Mutating an antibody Fv against a spider Sm F-like protein

The surface this antibody covered had two parts: a group of strands and loops mixing greasy and acidic side chains, and a long C-terminal helix, charged at one end and more hydrophobic toward the other. The target was the small nuclear ribonucleoprotein F like protein of Argiope bruennichi. All the structures and binding outcomes here were computed, not measured.

Target: MSASVTGCTVINPKPFLQSLMLKNVRVTTKCHQEYVGRLISSDSYMNVELHNVIGYQQGRKFCDMIEAAVRCNNIVYIHEIDREVYEQEMRQREAELIKACEEK

Starting Fv: VH: QVQLQQSGPELVRPGASVKISCKASGYTLTNNSINWVKQRPGQGLEWIGWIQRYNGRTKYNEKFKGKATLTVDKSSSTAFMQLSSLTSEDSAVYFCATQASSLIAYWGQGTTVTVSS VL: DIVMTQAAFSNPVTLGTSASISCRSSKSLQDDGFEPYVYWYLQRPGQSPQLLIYRVSNRASGVPDRFSGSGSGTDFALRISRVEAEDVGVYYCGQTLNGLATFGTGTKLELK

Numbering runs sequentially along each chain, not by an antibody scheme. Binder residues carry HC (heavy chain) or LC (light chain), and unprefixed residues are the target's. Each round mutated the template, meaning the best design so far, and was compared with it.

Round 1 was HC Asn31Pro/Leu103Ser. HC Asn31 made a backbone-to-backbone hydrogen bond with Asp64, and HC Leu103 lay against Glu94 and Ile98 on the helix. Here's what the pair did to predicted affinity: it lowered it sharply. No reliable pose emerged. Proline lacks a backbone NH and serine offers little greasy surface, so either could have been responsible.

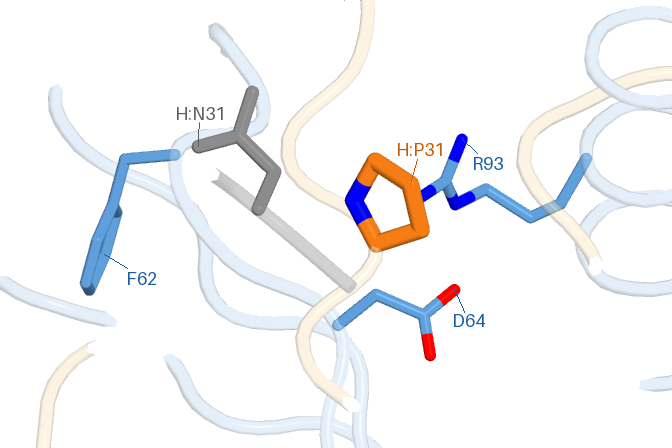
HC Asn31Pro laid onto the earlier pose near Phe62, Asp64 and Arg93, with the old side chain gray, the new one orange and target residues blue. These views use one predicted model apiece and draw its polar contacts as dashes; the discussion ignores those that don't recur across predictions.

Round 2 tried HC Gln52Met with LC Glu35His. HC Gln52 touched Met65 and hydrogen-bonded to the backbone of Ile66 and Glu67, while LC Glu35 had no lasting contact. With this variant, binding was expected to fall far below the template's. The complex could not be placed with confidence. Methionine cannot reproduce an amide's hydrogen bonds, which may have left that stretch of target backbone unsatisfied.

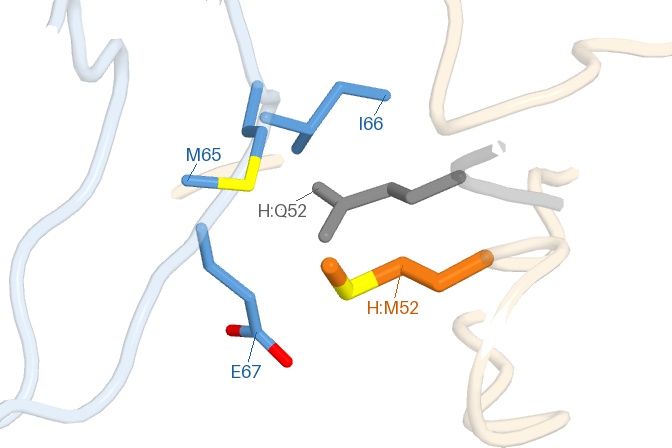
HC Gln52Met beside Met65, Ile66 and Glu67.

Round 3 made HC Trp50Met/Ala100Lys. HC Trp50 covered Ile66 and Glu67, and HC Ala100 sat against Leu97. Carrying these, the binder formed a much weaker predicted interaction, with no dependable pose. Plausibly the flexible methionine could not replace a broad ring, or the long, charged lysine fitted poorly beside a leucine.

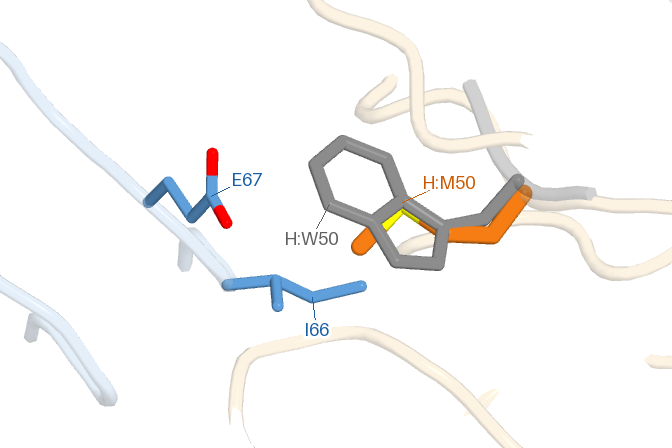
HC Trp50Met laid onto the earlier pose, with Ile66 and Glu67.

Round 4 paired HC Ser101Phe with LC Arg55Ile. HC Ser101 hydrogen-bonded to Asp64 through both backbone and side chain, and LC Arg55 formed a salt bridge with Glu94, though close to the like-charged Arg91. What happened to modelled binding was that it went down steeply. The pose was again uncertain. Both mutations put hydrophobic groups where acids had found polar partners, a likely cost.

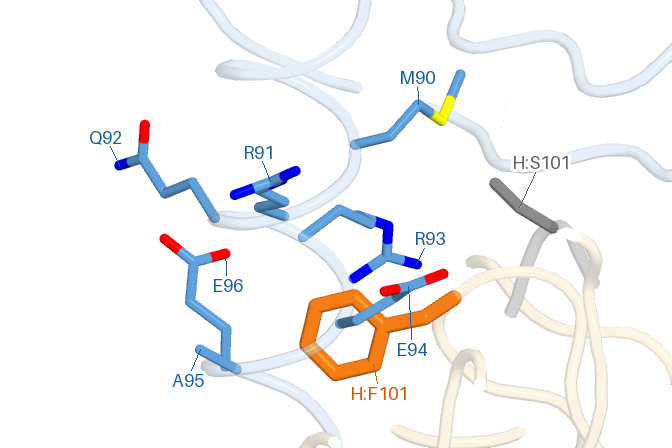
HC Ser101Phe laid onto the earlier pose, with the helix from Met90 to Glu96.

Round 5 combined HC Leu103Gln with LC Phe34Tyr. HC Leu103 met Glu94 and Ile98, and LC Phe34 rested on Glu87, Met90 and Arg91. The variant's predicted grip was far looser than before. It docked differently, with the glutamine making no regular contact and the tyrosine only grazing Arg38. As in round 1, a polar replacement for the leucine may have released the helix.

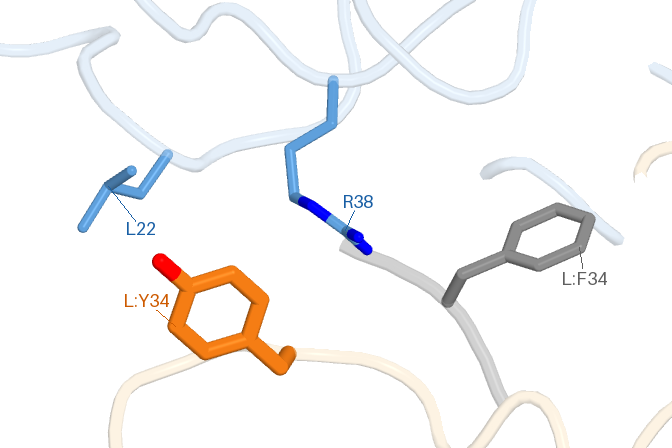
LC Phe34Tyr with the old binder laid onto the new pose, near Leu22 and Arg38.

Round 6 was HC Ser101Pro/Tyr106Glu, both in CDR-H3. The serine bonded to Asp64 and the tyrosine leaned on Cys101. The computed effect was a large loss of affinity, and no convincing pose was found. Proline may have distorted the loop, while glutamate would be a poor cover for a cysteine.

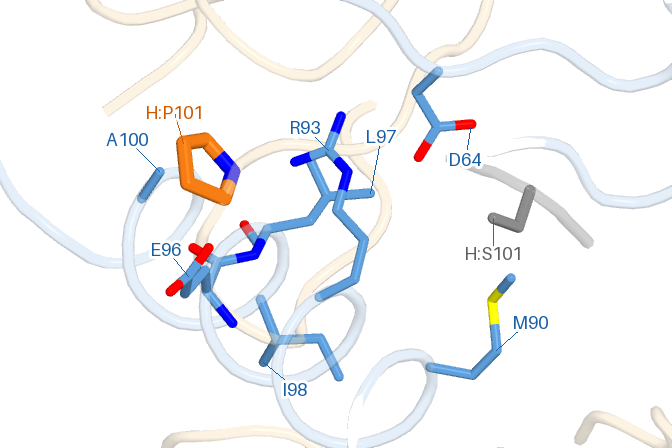
HC Ser101Pro laid onto the earlier pose, with Asp64, Met90, Arg93 and Leu97.

Round 7 tried LC Phe34Tyr/Gly99Thr. LC Phe34 lay along Glu87, Met90 and Arg91, and LC Gly99 in CDR-L3 just brushed Ile66. Binding was expected to increase, and this variant became the template. The tyrosine hydrogen-bonded to Asn24 and met Arg83, Tyr86 and Glu87. The threonine nestled against His51, Ile66 and Glu67 and hydrogen-bonded to that glutamate, apparently filling space the glycine had left empty. These gains seemed to outweigh the loss of hydrogen bonds from HC Asn31 to Asp64 and HC Ser102 to Asn52. Neither mutation was tested alone, but the tyrosine's presence here pointed suspicion for round 5 toward HC Leu103Gln.

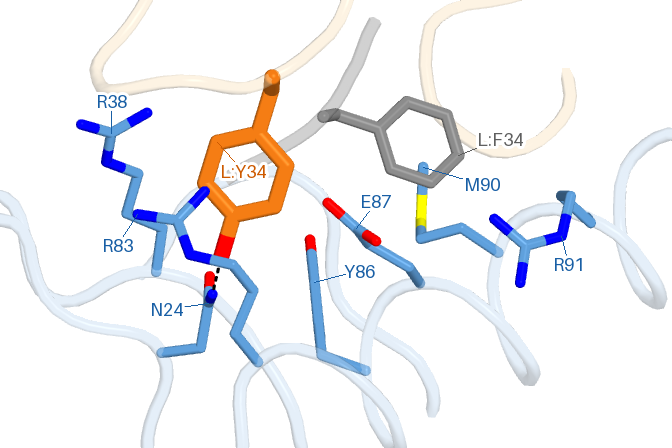
LC Phe34Tyr among Asn24, Arg83, Tyr86, Glu87, Met90 and Arg91.

Round 8 made LC Tyr34Trp/Arg55Lys, replacing the tyrosine bonded to Asn24 and the arginine paired with Glu94. Carrying both, the binder was predicted to interact more weakly than the template. The lysine bridged to Glu87 and Glu94, but the tryptophan kept only Arg83, and a salt bridge from LC Asp32 to Arg83 disappeared. With the positive charge preserved, the bulkier ring looked the likelier problem, and new contacts with Asn52 did not compensate.

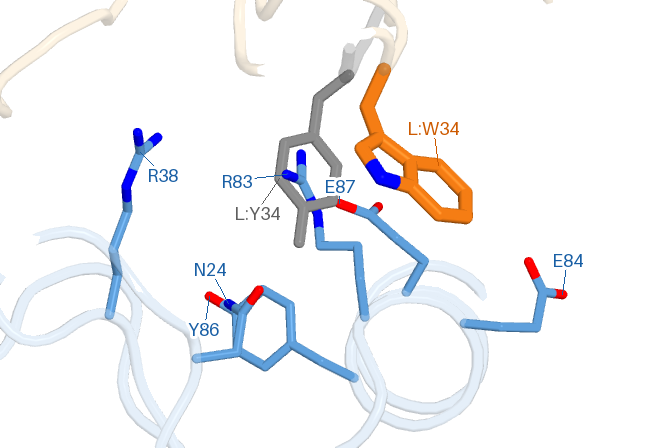
LC Tyr34Trp near Asn24, Arg83, Tyr86 and Glu87.

Round 9 was LC Asp31Glu/Ala101Thr. LC Asp31 formed a salt bridge with Arg38, and LC Ala101 had no consistent contact. Modelled binding stayed about where it was, so the template was kept. The glutamate preserved the bridge and the threonine found no partner. HC Ser102 regained its bond to Asn52 while LC Asp32 lost its bridge to Arg83, perhaps an even trade.

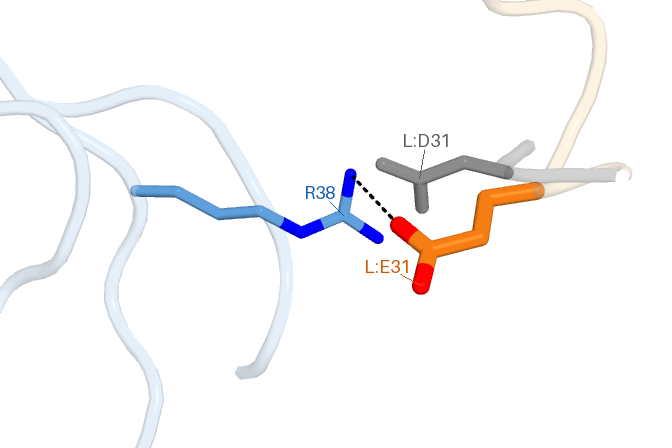
LC Asp31Glu with Arg38.

Round 10 paired HC Tyr106Thr with LC Tyr34Pro. The first tyrosine covered Cys101, and the second reached Asn24, Arg83, Tyr86 and Glu87. The predicted grip was looser than before. The threonine only skimmed Cys101 and the proline only skimmed Arg91, probably because both were too short to replace a ring. Contacts from HC Val2 to Ala100 and HC Ala100 to Leu97 also went, along with the LC Asp32 bridge.

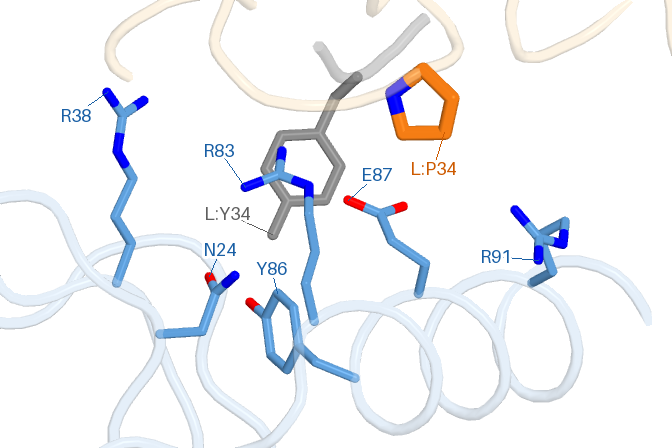
LC Tyr34Pro with Asn24, Arg83, Tyr86, Glu87 and Arg91.

Round 11 tried HC Leu29Ile/Ala105Pro. HC Leu29 made glancing contact with Leu97, and HC Ala105 sat snugly against it. Here the pair cut predicted affinity sharply, leaving no trustworthy pose. The contacts alone did not explain so large a drop, though the proline may have bent CDR-H3 out of shape.

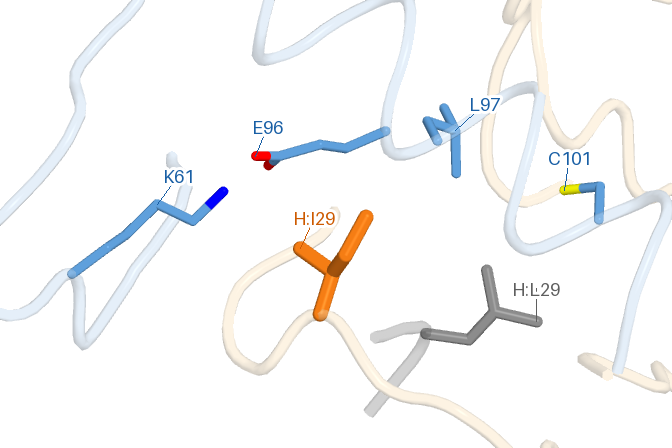
HC Leu29Ile laid onto the earlier pose, with Lys61, Glu96, Leu97 and Cys101.

Round 12 combined HC Trp50Lys with LC Tyr34Trp, changing the ring over Ile66 and Glu67 and the ring between Asn24 and the helix. Binding was expected to decrease greatly, and the model settled on no clear pose. LC Tyr34Trp had accompanied a milder loss in round 8, so HC Trp50Lys was the main suspect. Even with Glu67 nearby, a positive charge seemed no substitute for aromatic cover on Ile66.

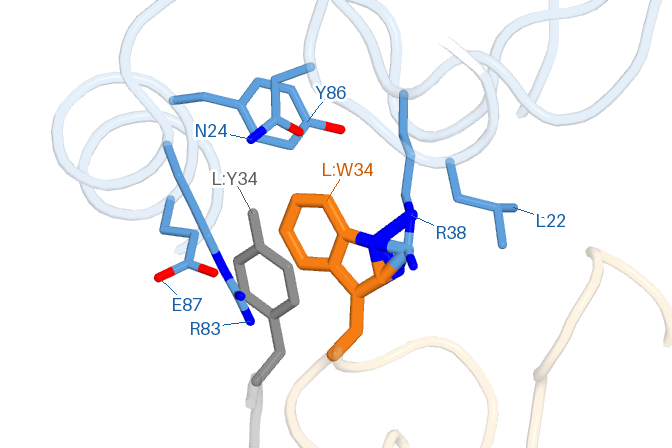
LC Tyr34Trp with Leu22, Asn24, Arg38, Arg83, Tyr86 and Glu87.

Round 13 made LC Asp31Glu/Ser61Met. The aspartate paired with Arg38 and the serine hydrogen-bonded to Glu102. The predicted interaction roughly matched that of the template, which stayed in place. The glutamate again held Arg38, and the LC Asp32 bridge was again lost. The methionine lay against Lys99 and Glu102, suggesting that packing could stand in for a hydrogen bond at this edge.

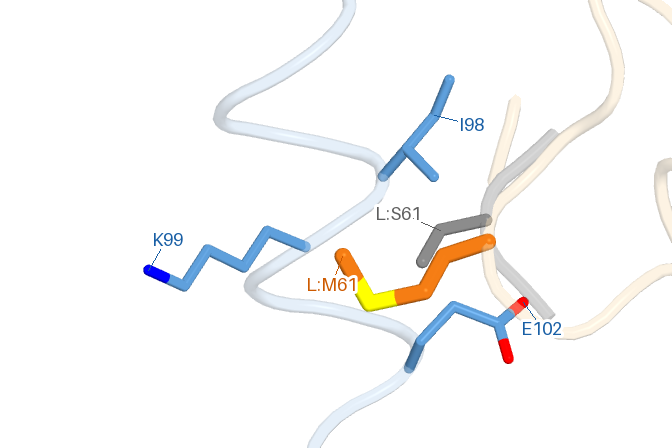
LC Ser61Met beside Ile98, Lys99 and Glu102.

Round 14 was LC Arg55Asn/Thr99Tyr. The arginine bridged to Glu94, and the threonine touched His51 and Ile66 while bonding to Glu67. Computed binding went down a long way. The asparagine made no stable contact, and the tyrosine met His51, Asn52 and Ile66 but lost Glu67. LC Asp32 also let go of Arg83, and LC Ser61 of Glu102. Giving up a polar anchor on both the helix and the strands probably explained the loss.

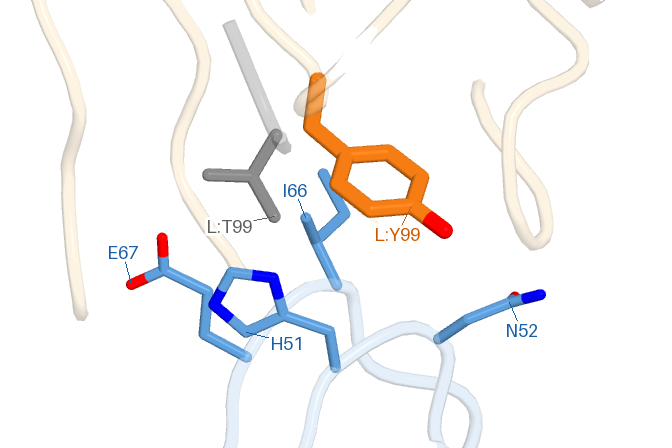
LC Thr99Tyr with His51, Asn52, Ile66 and Glu67.

Round 15 paired HC Ser102Asp with LC Ser61Thr. The first serine lightly touched Asn52 and the second bonded to Glu102. The modelled grip was looser than before. The aspartate pressed against Asn52, the threonine lost Glu102, and the pose shifted. HC Ser101 picked up Asn52, Ile54 and Arg83, but HC Val2, HC Ala100 and HC Leu103 each lost a helix contact. Those helix contacts were apparently worth more.

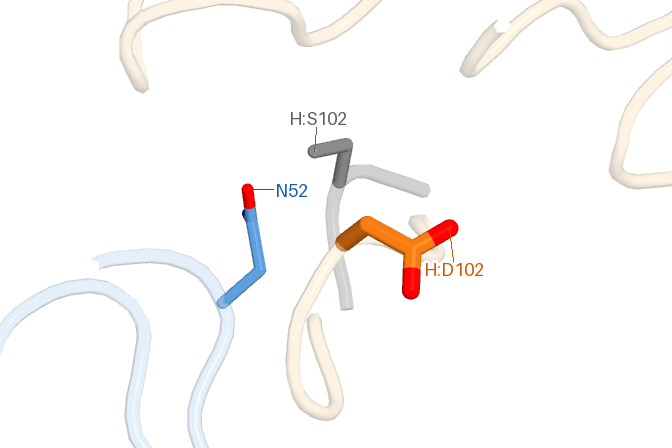
HC Ser102Asp next to Asn52.

Round 16 tried LC Arg55Tyr/Asn98Gln. The arginine paired with Glu94, while the asparagine only grazed His51. The mutations lowered predicted affinity. The tyrosine touched and hydrogen-bonded to Glu94, and the glutamine had no steady partner. New hydrogen bonds formed from HC Ser101 to Glu94 and LC Gly33 to Arg83, but the LC Asp32 bridge went. Neutral hydrogen bonds seemed to repay only part of the lost charge pairing.

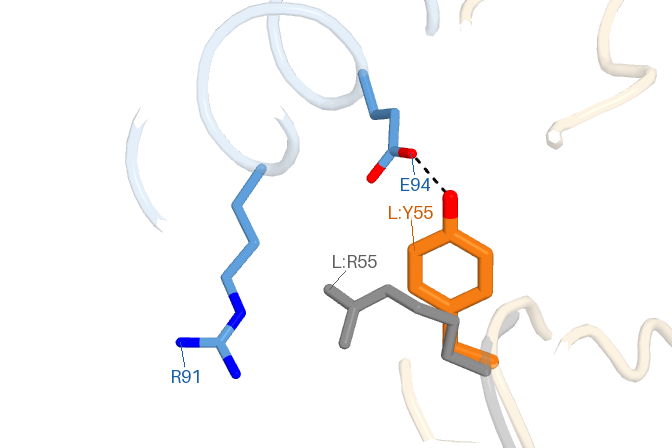
LC Arg55Tyr with Arg91 and Glu94.

Round 17 combined HC Ser101Thr with LC Asn58Thr. In the template, HC Ser101 touched Met90 and bonded to Asp64 through its backbone, while LC Asn58 had no regular contact. Binding was expected to increase, and this variant became the template. HC Thr101 fitted against Asn52, Asp64 and Met90, whereas LC Thr58 merely brushed Arg91. HC Val2 gained a backbone hydrogen bond with Ala100, HC Ser102 bonded to Asn52, and LC Asp31 switched from Arg38 to Arg83. The hydrogen bonds from LC Asp32 to Arg83 and LC Tyr34 to Asn24 were lost. The added methyl at HC position 101 may have filled a small gap between strands and helix, though it was never tested alone.

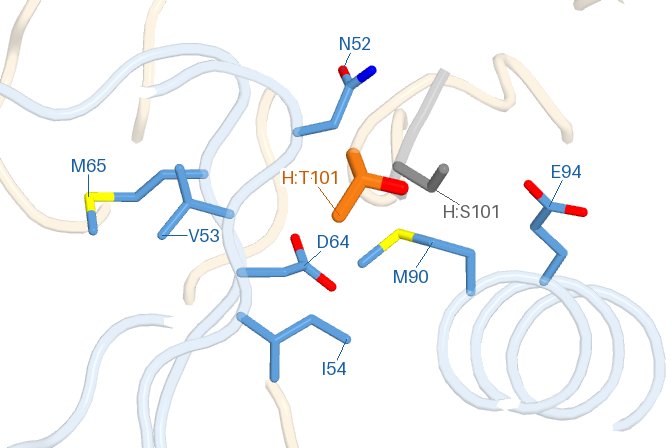
HC Ser101Thr among Asn52, Ile54, Asp64, Met90 and Glu94.

Round 18 made LC Arg55Asn/Asn98Thr. The arginine now bridged to both Glu87 and Glu94 while lying against Arg91, and the asparagine skimmed His51. Carrying these, the binder formed a far weaker predicted interaction. Neither new residue held a contact, and the pose shifted. HC Val2 left Ala100 and Cys101, and gains at Asn24, Arg38 and Ile54 did not make up for it. As in round 14, a short, neutral side chain probably could not hold the helix's acids.

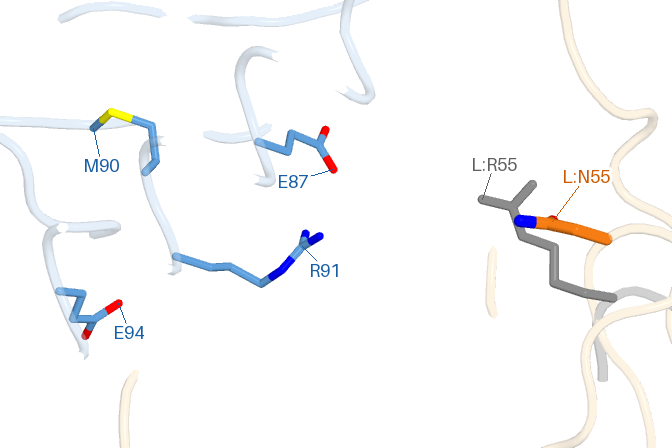
LC Arg55Asn with Glu87, Met90, Arg91 and Glu94.

The best design was therefore the one from round 17, carrying HC Ser101Thr and LC Phe34Tyr/Asn58Thr/Gly99Thr. It was predicted to bind far better than the starting Fv, with a confidently modelled interface.

Final Fv: VH: QVQLQQSGPELVRPGASVKISCKASGYTLTNNSINWVKQRPGQGLEWIGWIQRYNGRTKYNEKFKGKATLTVDKSSSTAFMQLSSLTSEDSAVYFCATQATSLIAYWGQGTTVTVSS VL: DIVMTQAAFSNPVTLGTSASISCRSSKSLQDDGYEPYVYWYLQRPGQSPQLLIYRVSTRASGVPDRFSGSGSGTDFALRISRVEAEDVGVYYCGQTLNTLATFGTGTKLELK

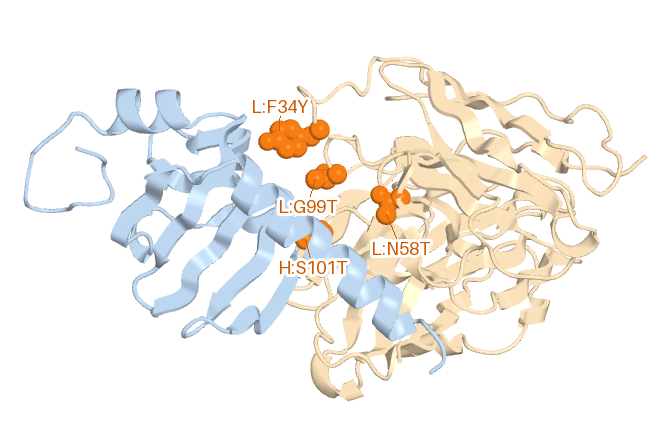
The whole final complex, with the target pale blue, the binder pale orange and the side chains that differ from the start as orange spheres.

On the strands, the predictions favored surrounding Ile66 and Glu67 with an aromatic ring at HC Trp50, an amide bonding to the backbone at HC Gln52, and a small hydroxyl-bearing residue at LC Thr99. HC Tyr54 covered Phe62, Cys63 and Met65, while HC Arg57 and HC Lys59 supplied positive charge for Glu67, though those three were never varied. Between strands and helix, a compact threonine suited HC position 101.

Along the helix, they favored matching the chemistry as it changed: an acid at LC position 31 near Arg38 or Arg83, tyrosine at LC position 34 against Arg83 and Glu87, and arginine at LC position 55 for Glu87 and Glu94. Farther along, Leu97, Ile98 and Cys101 suited the hydrophobic surfaces of HC Ala100, HC Leu103, HC Ala105 and HC Tyr106. LC position 61, at the rim, tolerated methionine.

Since mutations always came in pairs, the warnings are inferences. The predictions argued against prolines in the contacting loops, polar replacements for HC Trp50 or HC Leu103, removing the charge at LC position 55, and large rings where the small threonines fitted.